# Mutating a minibinder against a GspE N-terminal domain

The target was a type II secretion system protein GspE N-terminal domain-containing protein from unclassified Candidatus Omnitrophota, and the sequence may cover just one domain of it.

Target: MVTANNSTSAERPRLGEILIQRKLLSTEQLDKALKIQKEKDELLGQILLGLKFVEERDIVVALILQCGIPYISITKYTIDPKIVQLVPEALAKKFHLIPIDRIAEILNVVMVDPFDEKTRKELERATKCKIMPFIATLTEIDTAIAKWYKKDRK

Starting minibinder, 69 residues: MKKKLTDEQKILLAALKKYYLALKEAKENGNTEFPPGVDPEEVKKALKLLFDKYDDEEFKKEYKEEFGV

This is the structural model for those sequences.
Amino acid sequence: MVTANNSTSAERPRLGEILIQRKLLSTEQLDKALKIQKEKDELLGQILLGLKFVEERDIVVALILQCGIPYISITKYTIDPKIVQLVPEALAKKFHLIPIDRIAEILNVVMVDPFDEKTRKELERATKCKIMPFIATLTEIDTAIAKWYKKDRK
Amino acid sequence: MKKKLTDEQKILLAALKKYYLALKEAKENGNTEFPPGVDPEEVKKALKLLFDKYDDEEFKKEYKEEFGV
């Protein structure tokens, strides 16, 4: 079990380890963010950004360089409304993600933290799809959620 | 009768290709830095489904170059 939460033994979330390895975050900063995460039930990346320990670009670049996870410029992507409806708005907002396409049983999802196991498990349960994660900044993703889940759009 | 890829699907295709290349390189080097559930065979399956569904000359050329035939 590779987890983005800190429920496994003494292991740190993979996102936090990647940021430390790239000298973008200190161990002390990660420990502070993890303590807050236990209290707030928020994604690690979201907490790190709110504390201003990292910039949005730092997360994206670190994940691209360390893990080869593709970035998608979600603001330039027109999403089929049928695809948007595969993921409930509440889930999209809670986990800061948005689906962009489905190919057979694979759901392509742009997300802030592709290593968060709770996120992946909830998506798999809700959609019955295997999740193929892509990344964008938190701001890009939240903007896309606001755009594509508007209830009064034509 | 087959459709051309949309601009959005071309963006997704480029991203899936980068995924496959990164996963292949990591596997060759013994690196396991993948998100949970990400598997080279699933990425290859997605690319193959796009290849079979669409009649796009650039995509077909690129697919053959990357995957052989």
């Amino acid at each position: 079990m590779v987890t983005a939460n800190n429920s496994t033994s003494a292991e740190r979330p993979r996102l936090g380890e990647i940021l430390i390895q790239r000298k973008l975050l200190s161990t002390e900063q990660l420990d502070k963010a993890l303590k807050i995460q236990k209290e707030k039930d928020e994604l690690l990346g979201q907490i790190l950004l709110g504390l201003k320990f990292v910039e949005e670009r730092d997360i994206v670049v670190a994940l691209i360089l360390q893990c080869g996870i593709p970035y998608i410029s979600i603001t330039k992507y027109t999403i089929d409304p049928k695809i948007v409806q595969l993921v409930p708005e509440a889930l999209a907002k809670k986990f800061h993600l948005i689906p962009i396409d489905r190919i057979a049983e694979i759901l392509n999802v742009v997300m802030v933290d592709p290593f968060d196991e709770k996120t992946r498990k909830e998506l798999e349960r809700a959609t019955k799809c295997k999740i193929m994660p892509f990344i964008a900044t938190l701001t890009e993703i939240d903007t896309a959620i606001a755009k594509w889940y508007k209830k009064d759009r034509k | 009768m087959k459709k051309k890829l949309t601009d959005e699907q071309k963006i997704l295709l480029a991203a899936l290709k980068k995924y496959y290349l990164a996963l292949k390189e990591a596997k060759e080097n013994g690196n396991t830095e993948f998100p949970p559930g990400v598997d080279p065979e699933e990425v290859k399956k997605a690319l193959k489904l796009l290849f079979d569904k669409y009649d796009d000359e650039e995509f077909k050329k690129e697919y053959k170059e990357e995957f052989g035939v």

The target site combined a hydrophobic strand surface (Ile103, Met132, Pro133, Phe134) with neighboring loops carrying Ile69, Pro70, Ile72, Tyr77 and Phe115. The binder covered it with helix 1, helix 2 and the loop between them.

All structures and binding changes here were computed by a model assessing predicted interfaces, and none was measured. Each variant was made from the best design so far, the incumbent, and compared with it. Mutations always refer to the binder.

## Ile11Gln/Tyr19Arg/Val38Phe

Predicted binding was reduced with Ile11Gln/Tyr19Arg/Val38Phe. In helix 1, Ile11 had rested on target Tyr77, while Tyr19 lay across target Ile69, Pro70, Met132, Pro133 and Phe134 and hydrogen-bonded to the Pro133 backbone. Loop residue Val38 also touched that proline. The variant could not be placed reliably, leaving the cause unresolved.

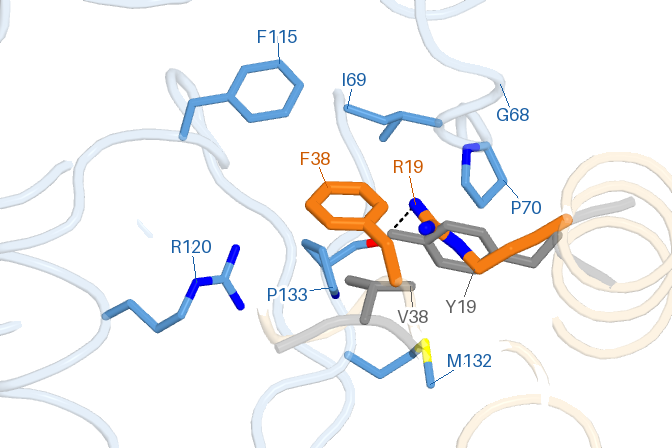
Tyr19Arg and Val38Phe near target Ile69, Pro70, Met132 and Pro133, with old side chains gray, new ones orange and target residues blue. Here and below, any dashes link polar atoms that lie close in one sampled model; the text counts only contacts that most of the models share.

## Leu12Phe/Tyr19Phe/Glu42Asp

Leu12Phe/Tyr19Phe/Glu42Asp gave a large predicted loss. Leu12 in helix 1 had fitted against target Asp101, Asn108 and Phe134, and Glu42 in helix 2 had formed a salt bridge with target Lys130. The mutations enlarged the first, shortened the second and removed the Tyr19 hydroxyl. Any of these might have mattered, but no dependable pose emerged.

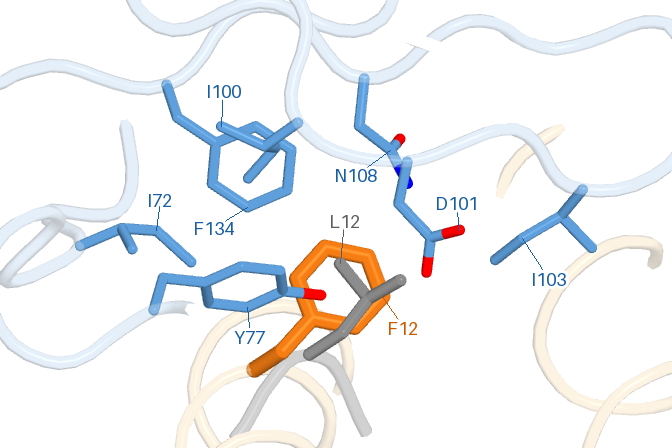
Leu12Phe beside target Asp101, Asn108 and Phe134.

## Tyr19Gln/Glu33Asn/Ala46Lys

Tyr19Gln/Glu33Asn/Ala46Lys was predicted to be deleterious. It removed the ring at 19 and the charge with which loop residue Glu33 paired with target Arg14. It also put lysine where Ala46, in helix 2, had met hydrophobic target Ile103. The binding geometry was too uncertain to separate these effects.

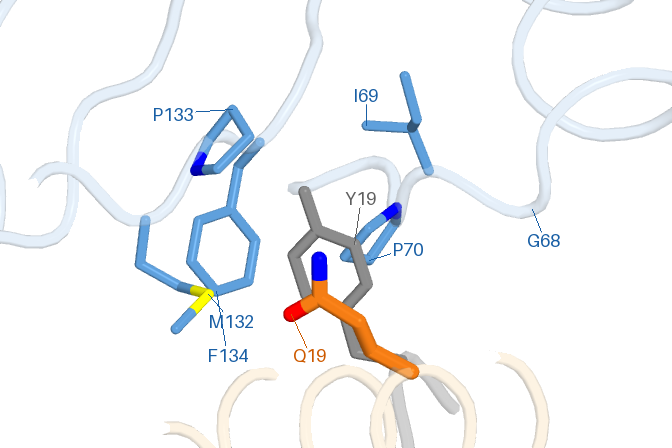
Tyr19Gln near target Ile69, Pro70, Met132 and Phe134.

## Glu33Leu/Phe34Pro/Pro36His

Predicted binding was weaker for Glu33Leu/Phe34Pro/Pro36His, all in the loop. Leucine could not keep the salt bridge to target Arg14. Phe34 had only grazed target Phe115, whereas Pro36 had sat against Phe115 and Glu117. Moving a proline may have reshaped the loop, though there was no trustworthy pose to check.

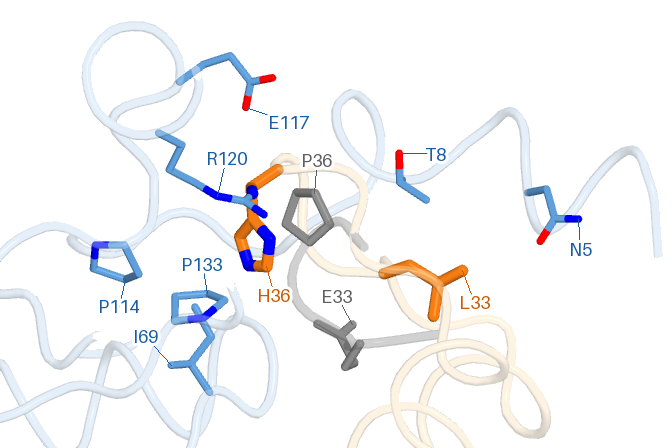
Pro36His and Glu33Leu with target Ile69, Pro114, Glu117 and Arg120.

## Leu12Tyr/Pro35Ser

Leu12Tyr/Pro35Ser was expected to be a much weaker binder. Pro35 had nestled among target Ile69, Pro114, Phe115 and Pro133, and its replacement was more polar and flexible. The new contacts could not be established, but a second large drop with an aromatic at 12 suggested limited room beside target Phe134.

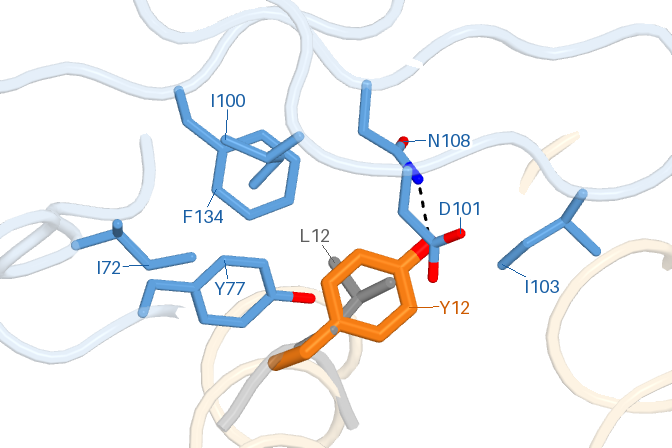
Leu12Tyr next to target Asp101, Asn108 and Phe134.

## Ile11Leu/Ala15Ile

Ile11Leu/Ala15Ile sharply reduced predicted binding. Position 11 merely swapped isomers beside target Tyr77, while Ala15, enclosed by target Pro70, Ile72 and Phe134, gained a branched side chain. That bulk could have held helix 1 off the surface, a tentative explanation since the complex was poorly defined.

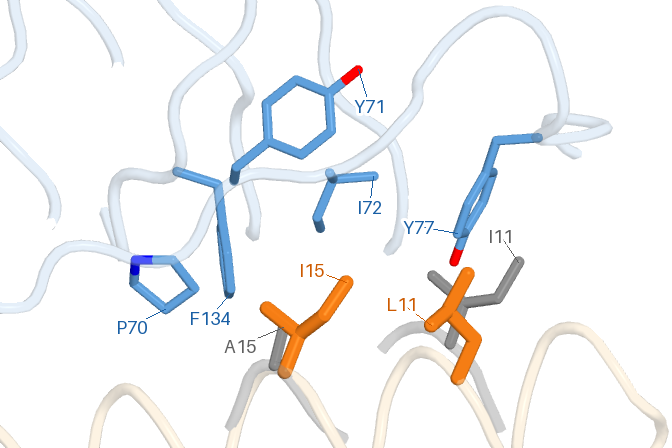
Ala15Ile and Ile11Leu, laid onto the earlier design's pose, near target Pro70, Ile72, Tyr77 and Phe134.

## Ala15Phe/Tyr19Ile/Glu33Lys

A large predicted loss followed Ala15Phe/Tyr19Ile/Glu33Lys, again without a reliable complex. Crowding at 15 was plausible, but so were the loss of the broad Tyr19 contact and repulsion between the new lysine and target Arg14. The starting design was still the incumbent.

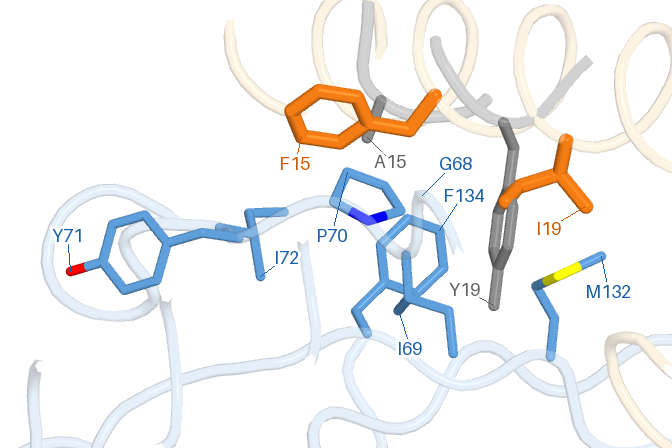
Tyr19Ile and Ala15Phe among target Pro70, Ile72, Met132 and Phe134.

## Glu8Ser/Ile11Gln/Pro35Gly

Predicted binding was improved by Glu8Ser/Ile11Gln/Pro35Gly, which became the incumbent. Early in helix 1, Ser8 retained glutamate's contact with target Tyr77 and its hydrogen bond to the Thr78 backbone, though not the bond to the Thr78 side chain. Gln11 left Tyr77 for target Ile72 and Ser73 and hydrogen-bonded to the Ser73 backbone. An amide can satisfy exposed loop backbone in a way isoleucine cannot.

Gly35 kept little contact, but binder Pro36 took over target Ile69 and Pro133 while leaving Glu117. Binder Glu33 lost its salt bridge to target Arg14, so that pair was apparently dispensable. No mutation could be credited individually.

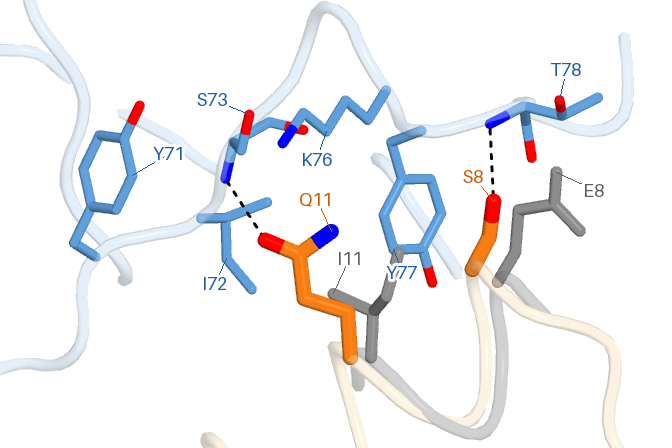
Glu8Ser and Ile11Gln along target Ile72, Ser73, Tyr77 and Thr78.

## Val38Phe

Val38Phe alone was predicted to be neutral and was not kept. Valine had touched target Met132 and Pro133, and the ring extended this to Lys130 and Ile131. Binder Leu16 also reached Met132. However, binder Tyr19 lost target Pro133 and Phe134, including its hydrogen bond, so the added surface seemed to come at a neighbor's expense.

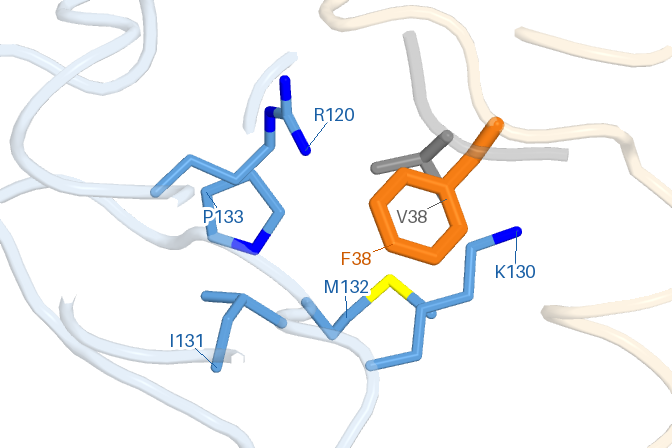
Val38Phe against target Lys130, Ile131, Met132 and Pro133.

## Ala22Arg/Glu33Leu/Ala46Gln

Ala22Arg/Glu33Leu/Ala46Gln produced a predicted gain and was carried forward. Ala22, in helix 1, had scarcely reached target Gly68. Arginine lay against it and hydrogen-bonded to the backbone of target Ile64 and Leu65. These sit near a helix's C-terminal end, where free carbonyls suit a positively charged donor.

Gln46 kept alanine's contact with target Ile103, added Ile106 and hydrogen-bonded to Asn108. Position 33 only brushed target Arg14 before and after. Positions 22 and 46 therefore looked the likelier contributors, although neither was tested alone.

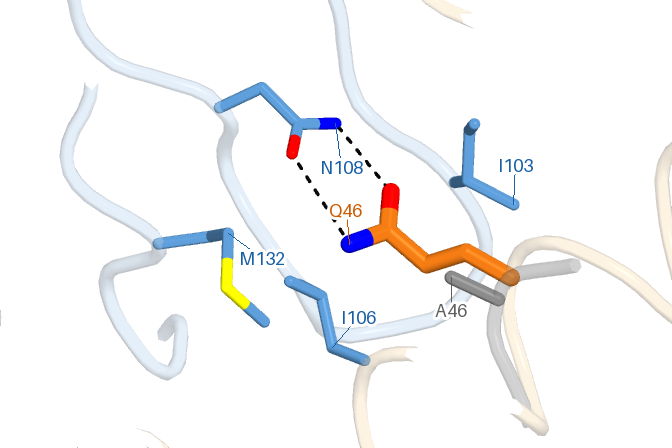
Ala46Gln with target Ile103, Ile106 and Asn108.

## Tyr19Arg

On its own, Tyr19Arg reduced predicted binding. Arginine retained target Ile69, Pro70 and the hydrogen bond to the Pro133 backbone, but lost tyrosine's packing against Met132, Pro133 and Phe134. A flexible, charged chain probably covered this nonpolar patch less well. Backbone hydrogen bonds from binder Ser8 to target Tyr77 and binder Pro36 to target Arg120 also disappeared.

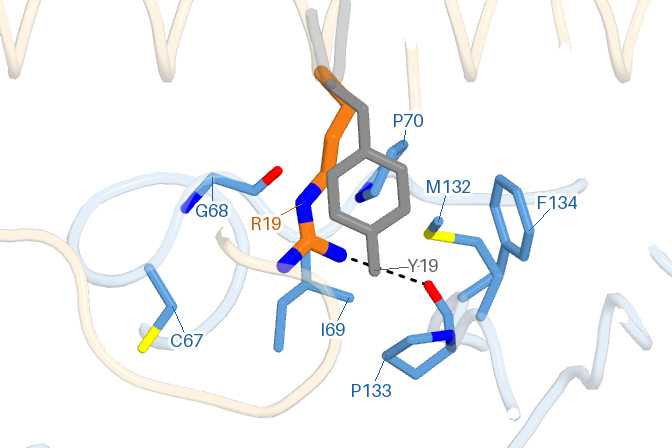
Tyr19Arg beside target Ile69, Pro70, Met132, Pro133 and Phe134.

## Pro36Leu/Val43Tyr/Lys45Asn

Predicted binding was far weaker with Pro36Leu/Val43Tyr/Lys45Asn. Leu36 still met target Ile69, Phe115 and Pro133 but lacked the backbone hydrogen bond to Arg120. In helix 2, Tyr43 reached only target Met132, as valine had, and Asn45 gave up lysine's salt bridge to target Glu105. Binder Val38 also lost target Pro133. Two polar links were thus surrendered while the extra bulk found no new partners, which may explain the drop.

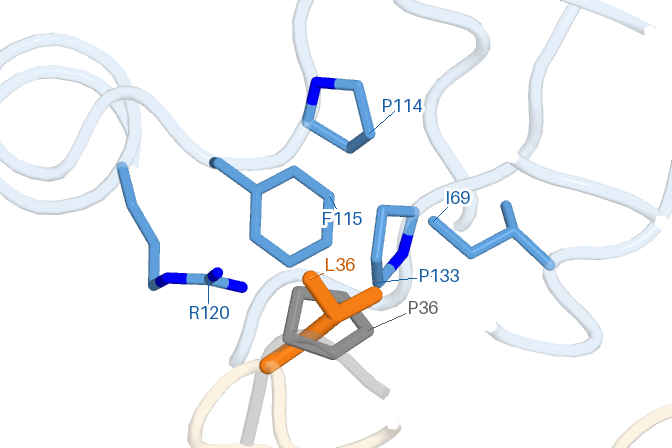
Pro36Leu near target Ile69, Phe115, Arg120 and Pro133.

## Leu49Ile

Leu49Ile was predicted to be beneficial and joined the incumbent. Both side chains, in helix 2, rested on target Ile103. Isoleucine's earlier branch may have fitted it more closely, but the contacts did not explain the gain.

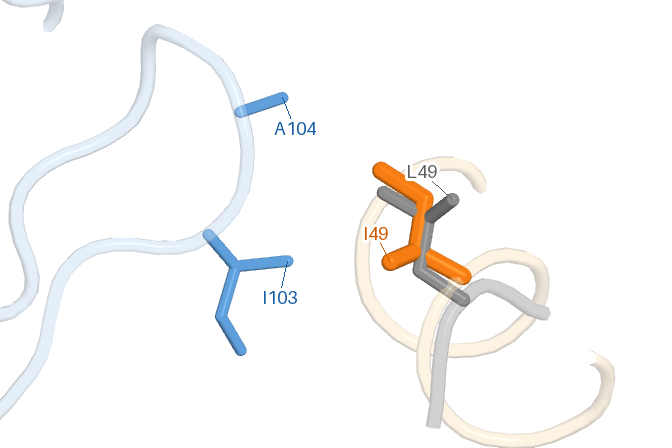
Leu49Ile next to target Ile103 and Ala104.

## Tyr19Arg/Val38Phe/Glu66Ile

Predicted binding was essentially unchanged by Tyr19Arg/Val38Phe/Glu66Ile, so the incumbent stayed. Arg19 held target Pro70, Met132 and the Pro133 hydrogen bond but relinquished Ile69 and Phe134. Phe38 moved from valine's partners, target Met132 and Pro133, to Ile69 and Phe115, perhaps compensating for the missing tyrosine. Binder position 66, in helix 3, had no lasting target contact either way.

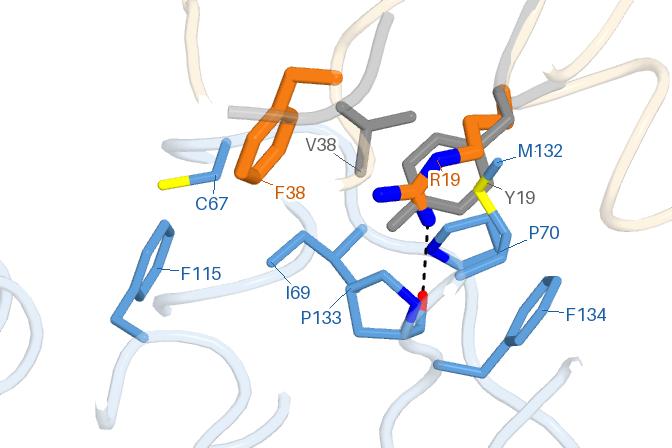
Tyr19Arg and Val38Phe with target Ile69, Pro70, Phe115 and Met132.

## Tyr19Arg with Ile49 present

Tyr19Arg alone, now in the Ile49 background, was expected to be a weaker binder. Arginine touched target Pro70, Met132 and Pro133 and kept the hydrogen bond, but lost Ile69 and Phe134. Binder Pro36 also came away from target Ile69, Pro114 and Pro133, suggesting that the tyrosine had helped support this loop arrangement.

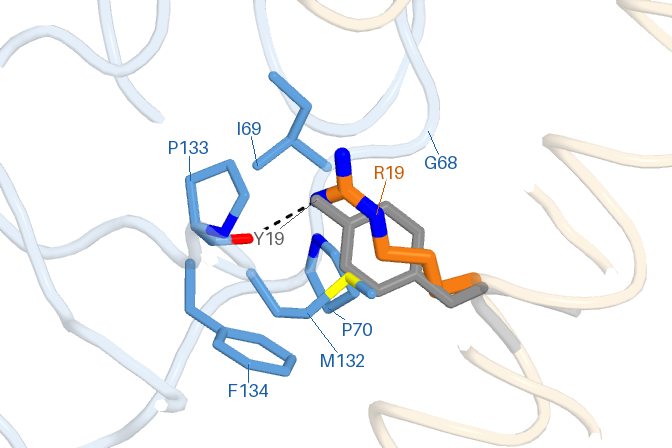
Tyr19Arg near target Pro70, Met132, Pro133 and Phe134.

## Pro36Asn

Pro36Asn left predicted binding about the same and was not adopted. Asparagine shed proline's contacts with target Ile69, Pro114, Phe115 and Pro133, keeping only the backbone hydrogen bond to Arg120. Side-chain packing here apparently counted for less than its extent implied.

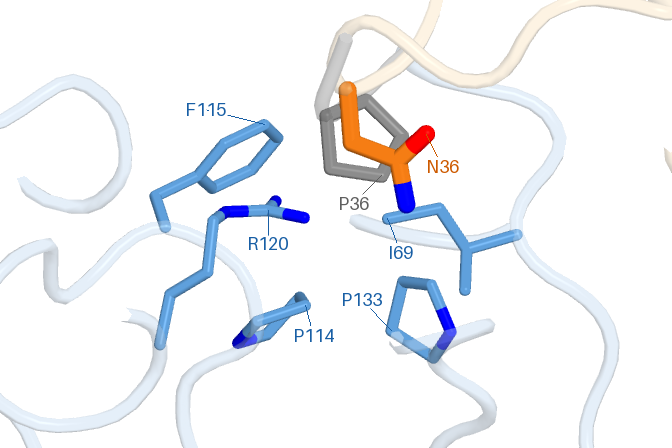
Pro36Asn with target Ile69, Pro114, Phe115, Arg120 and Pro133.

## Tyr19Arg/Phe34Pro

Predicted binding was stronger with Tyr19Arg/Phe34Pro, the next incumbent. Arg19 kept target Pro70 but left the strand, hydrogen-bonding instead to the backbone of target Cys67 and Gly68. Phe34 had lain on those two residues, whereas Pro34 met target Arg14, Cys67 and Phe115. Removing the phenyl ring plausibly opened that backbone to arginine, which would explain why Tyr19Arg fared differently with this partner. Phe34Pro was never tested alone.

Binder Arg22 added a hydrogen bond to the target Gln66 backbone, Leu33 reached target Cys67, and Gly37 formed a backbone-to-backbone hydrogen bond with target Ile131. Binder Pro36 released target Ile69, Pro114 and Phe115.

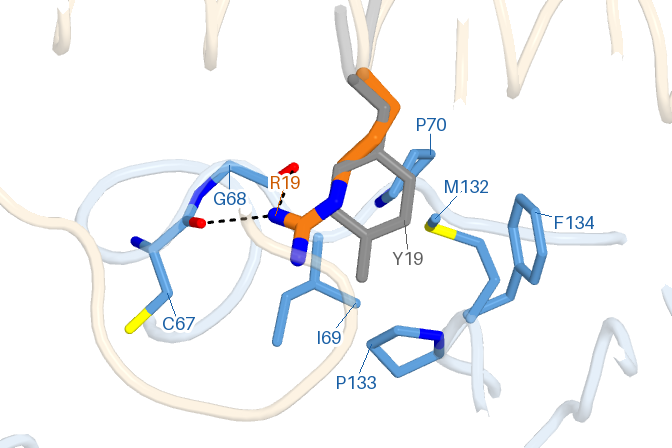
Tyr19Arg beside target Cys67, Gly68 and Pro70.

## Leu16Phe/Lys18Glu/Gly37Asp

Leu16Phe/Lys18Glu/Gly37Asp was predicted to be strongly deleterious. In helix 1, Phe16 added target Ile103 and Asn108 to leucine's contact with Phe134, while binder Leu12 lost Asn108. Position 18 had no persistent target contact in either form. Asp37 lost the bond to target Ile131, perhaps because the loop needed glycine's flexibility. Binder Arg19 also abandoned target Cys67 and Gly68 for Met132 and Pro133, undoing the preceding rearrangement.

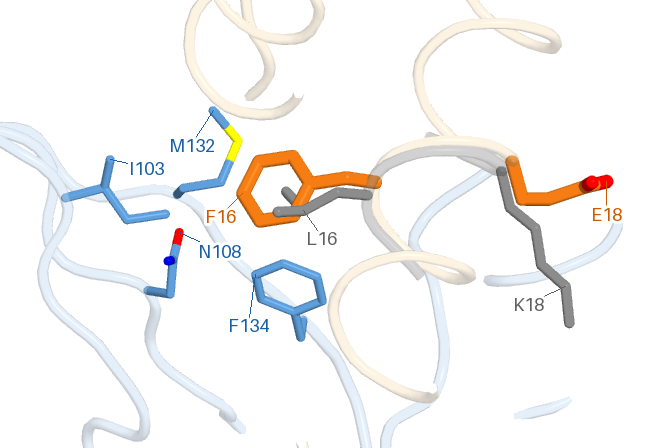
Leu16Phe and Lys18Glu with target Ile103, Asn108, Met132 and Phe134.

## The final design

The best design overall carried Glu8Ser/Ile11Gln/Tyr19Arg/Ala22Arg/Glu33Leu/Phe34Pro/Pro35Gly/Ala46Gln/Leu49Ile. Its predicted binding was far stronger than that of the start, and its interface was modelled with confidence.

Final sequence: MKKKLTDSQKQLLAALKKRYLRLKEAKENGNTLPGPGVDPEEVKKQLKILFDKYDDEEFKKEYKEEFGV

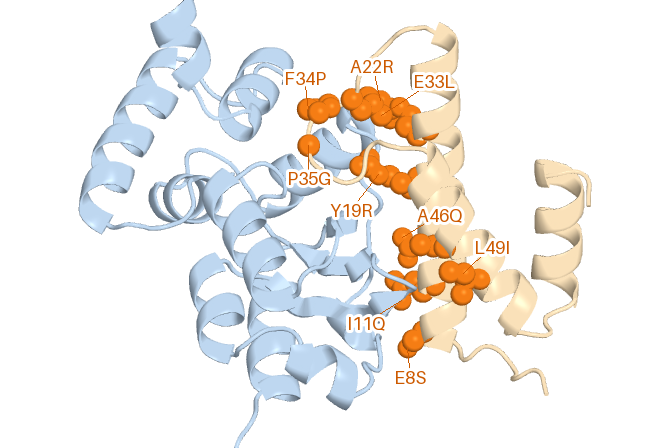
The final complex, with the target pale blue, the binder pale orange and side chains differing from the start as orange spheres.

## What this target wants from a binder

The predictions favored a compact hydrophobic center, with binder Leu12, Ala15 and Leu16 around target Phe134. Helix 2 extended it through Val43 on target Met132 and Ile49 and Leu50 on target Ile103.

Around that center, they favored polar groups bonding to exposed target backbone: binder Ser8 to Thr78, Gln11 to Ser73, Arg22 to Ile64 through Gln66, and Gly37 to Ile131. Position 19 was better as tyrosine than arginine when changed alone, and arginine brought a predicted gain only alongside Pro34. Binder Gln46 supplied an amide for target Asn108, while binder Glu42 and Lys45 complemented target Lys130 and Glu105.

The predictions argued against larger side chains at binder positions 12, 15, 16 and 43, and against giving up Gly37 or Lys45, although each was changed only in combination. Extra bulk at 38 brought no predicted benefit, even when it touched more of the target.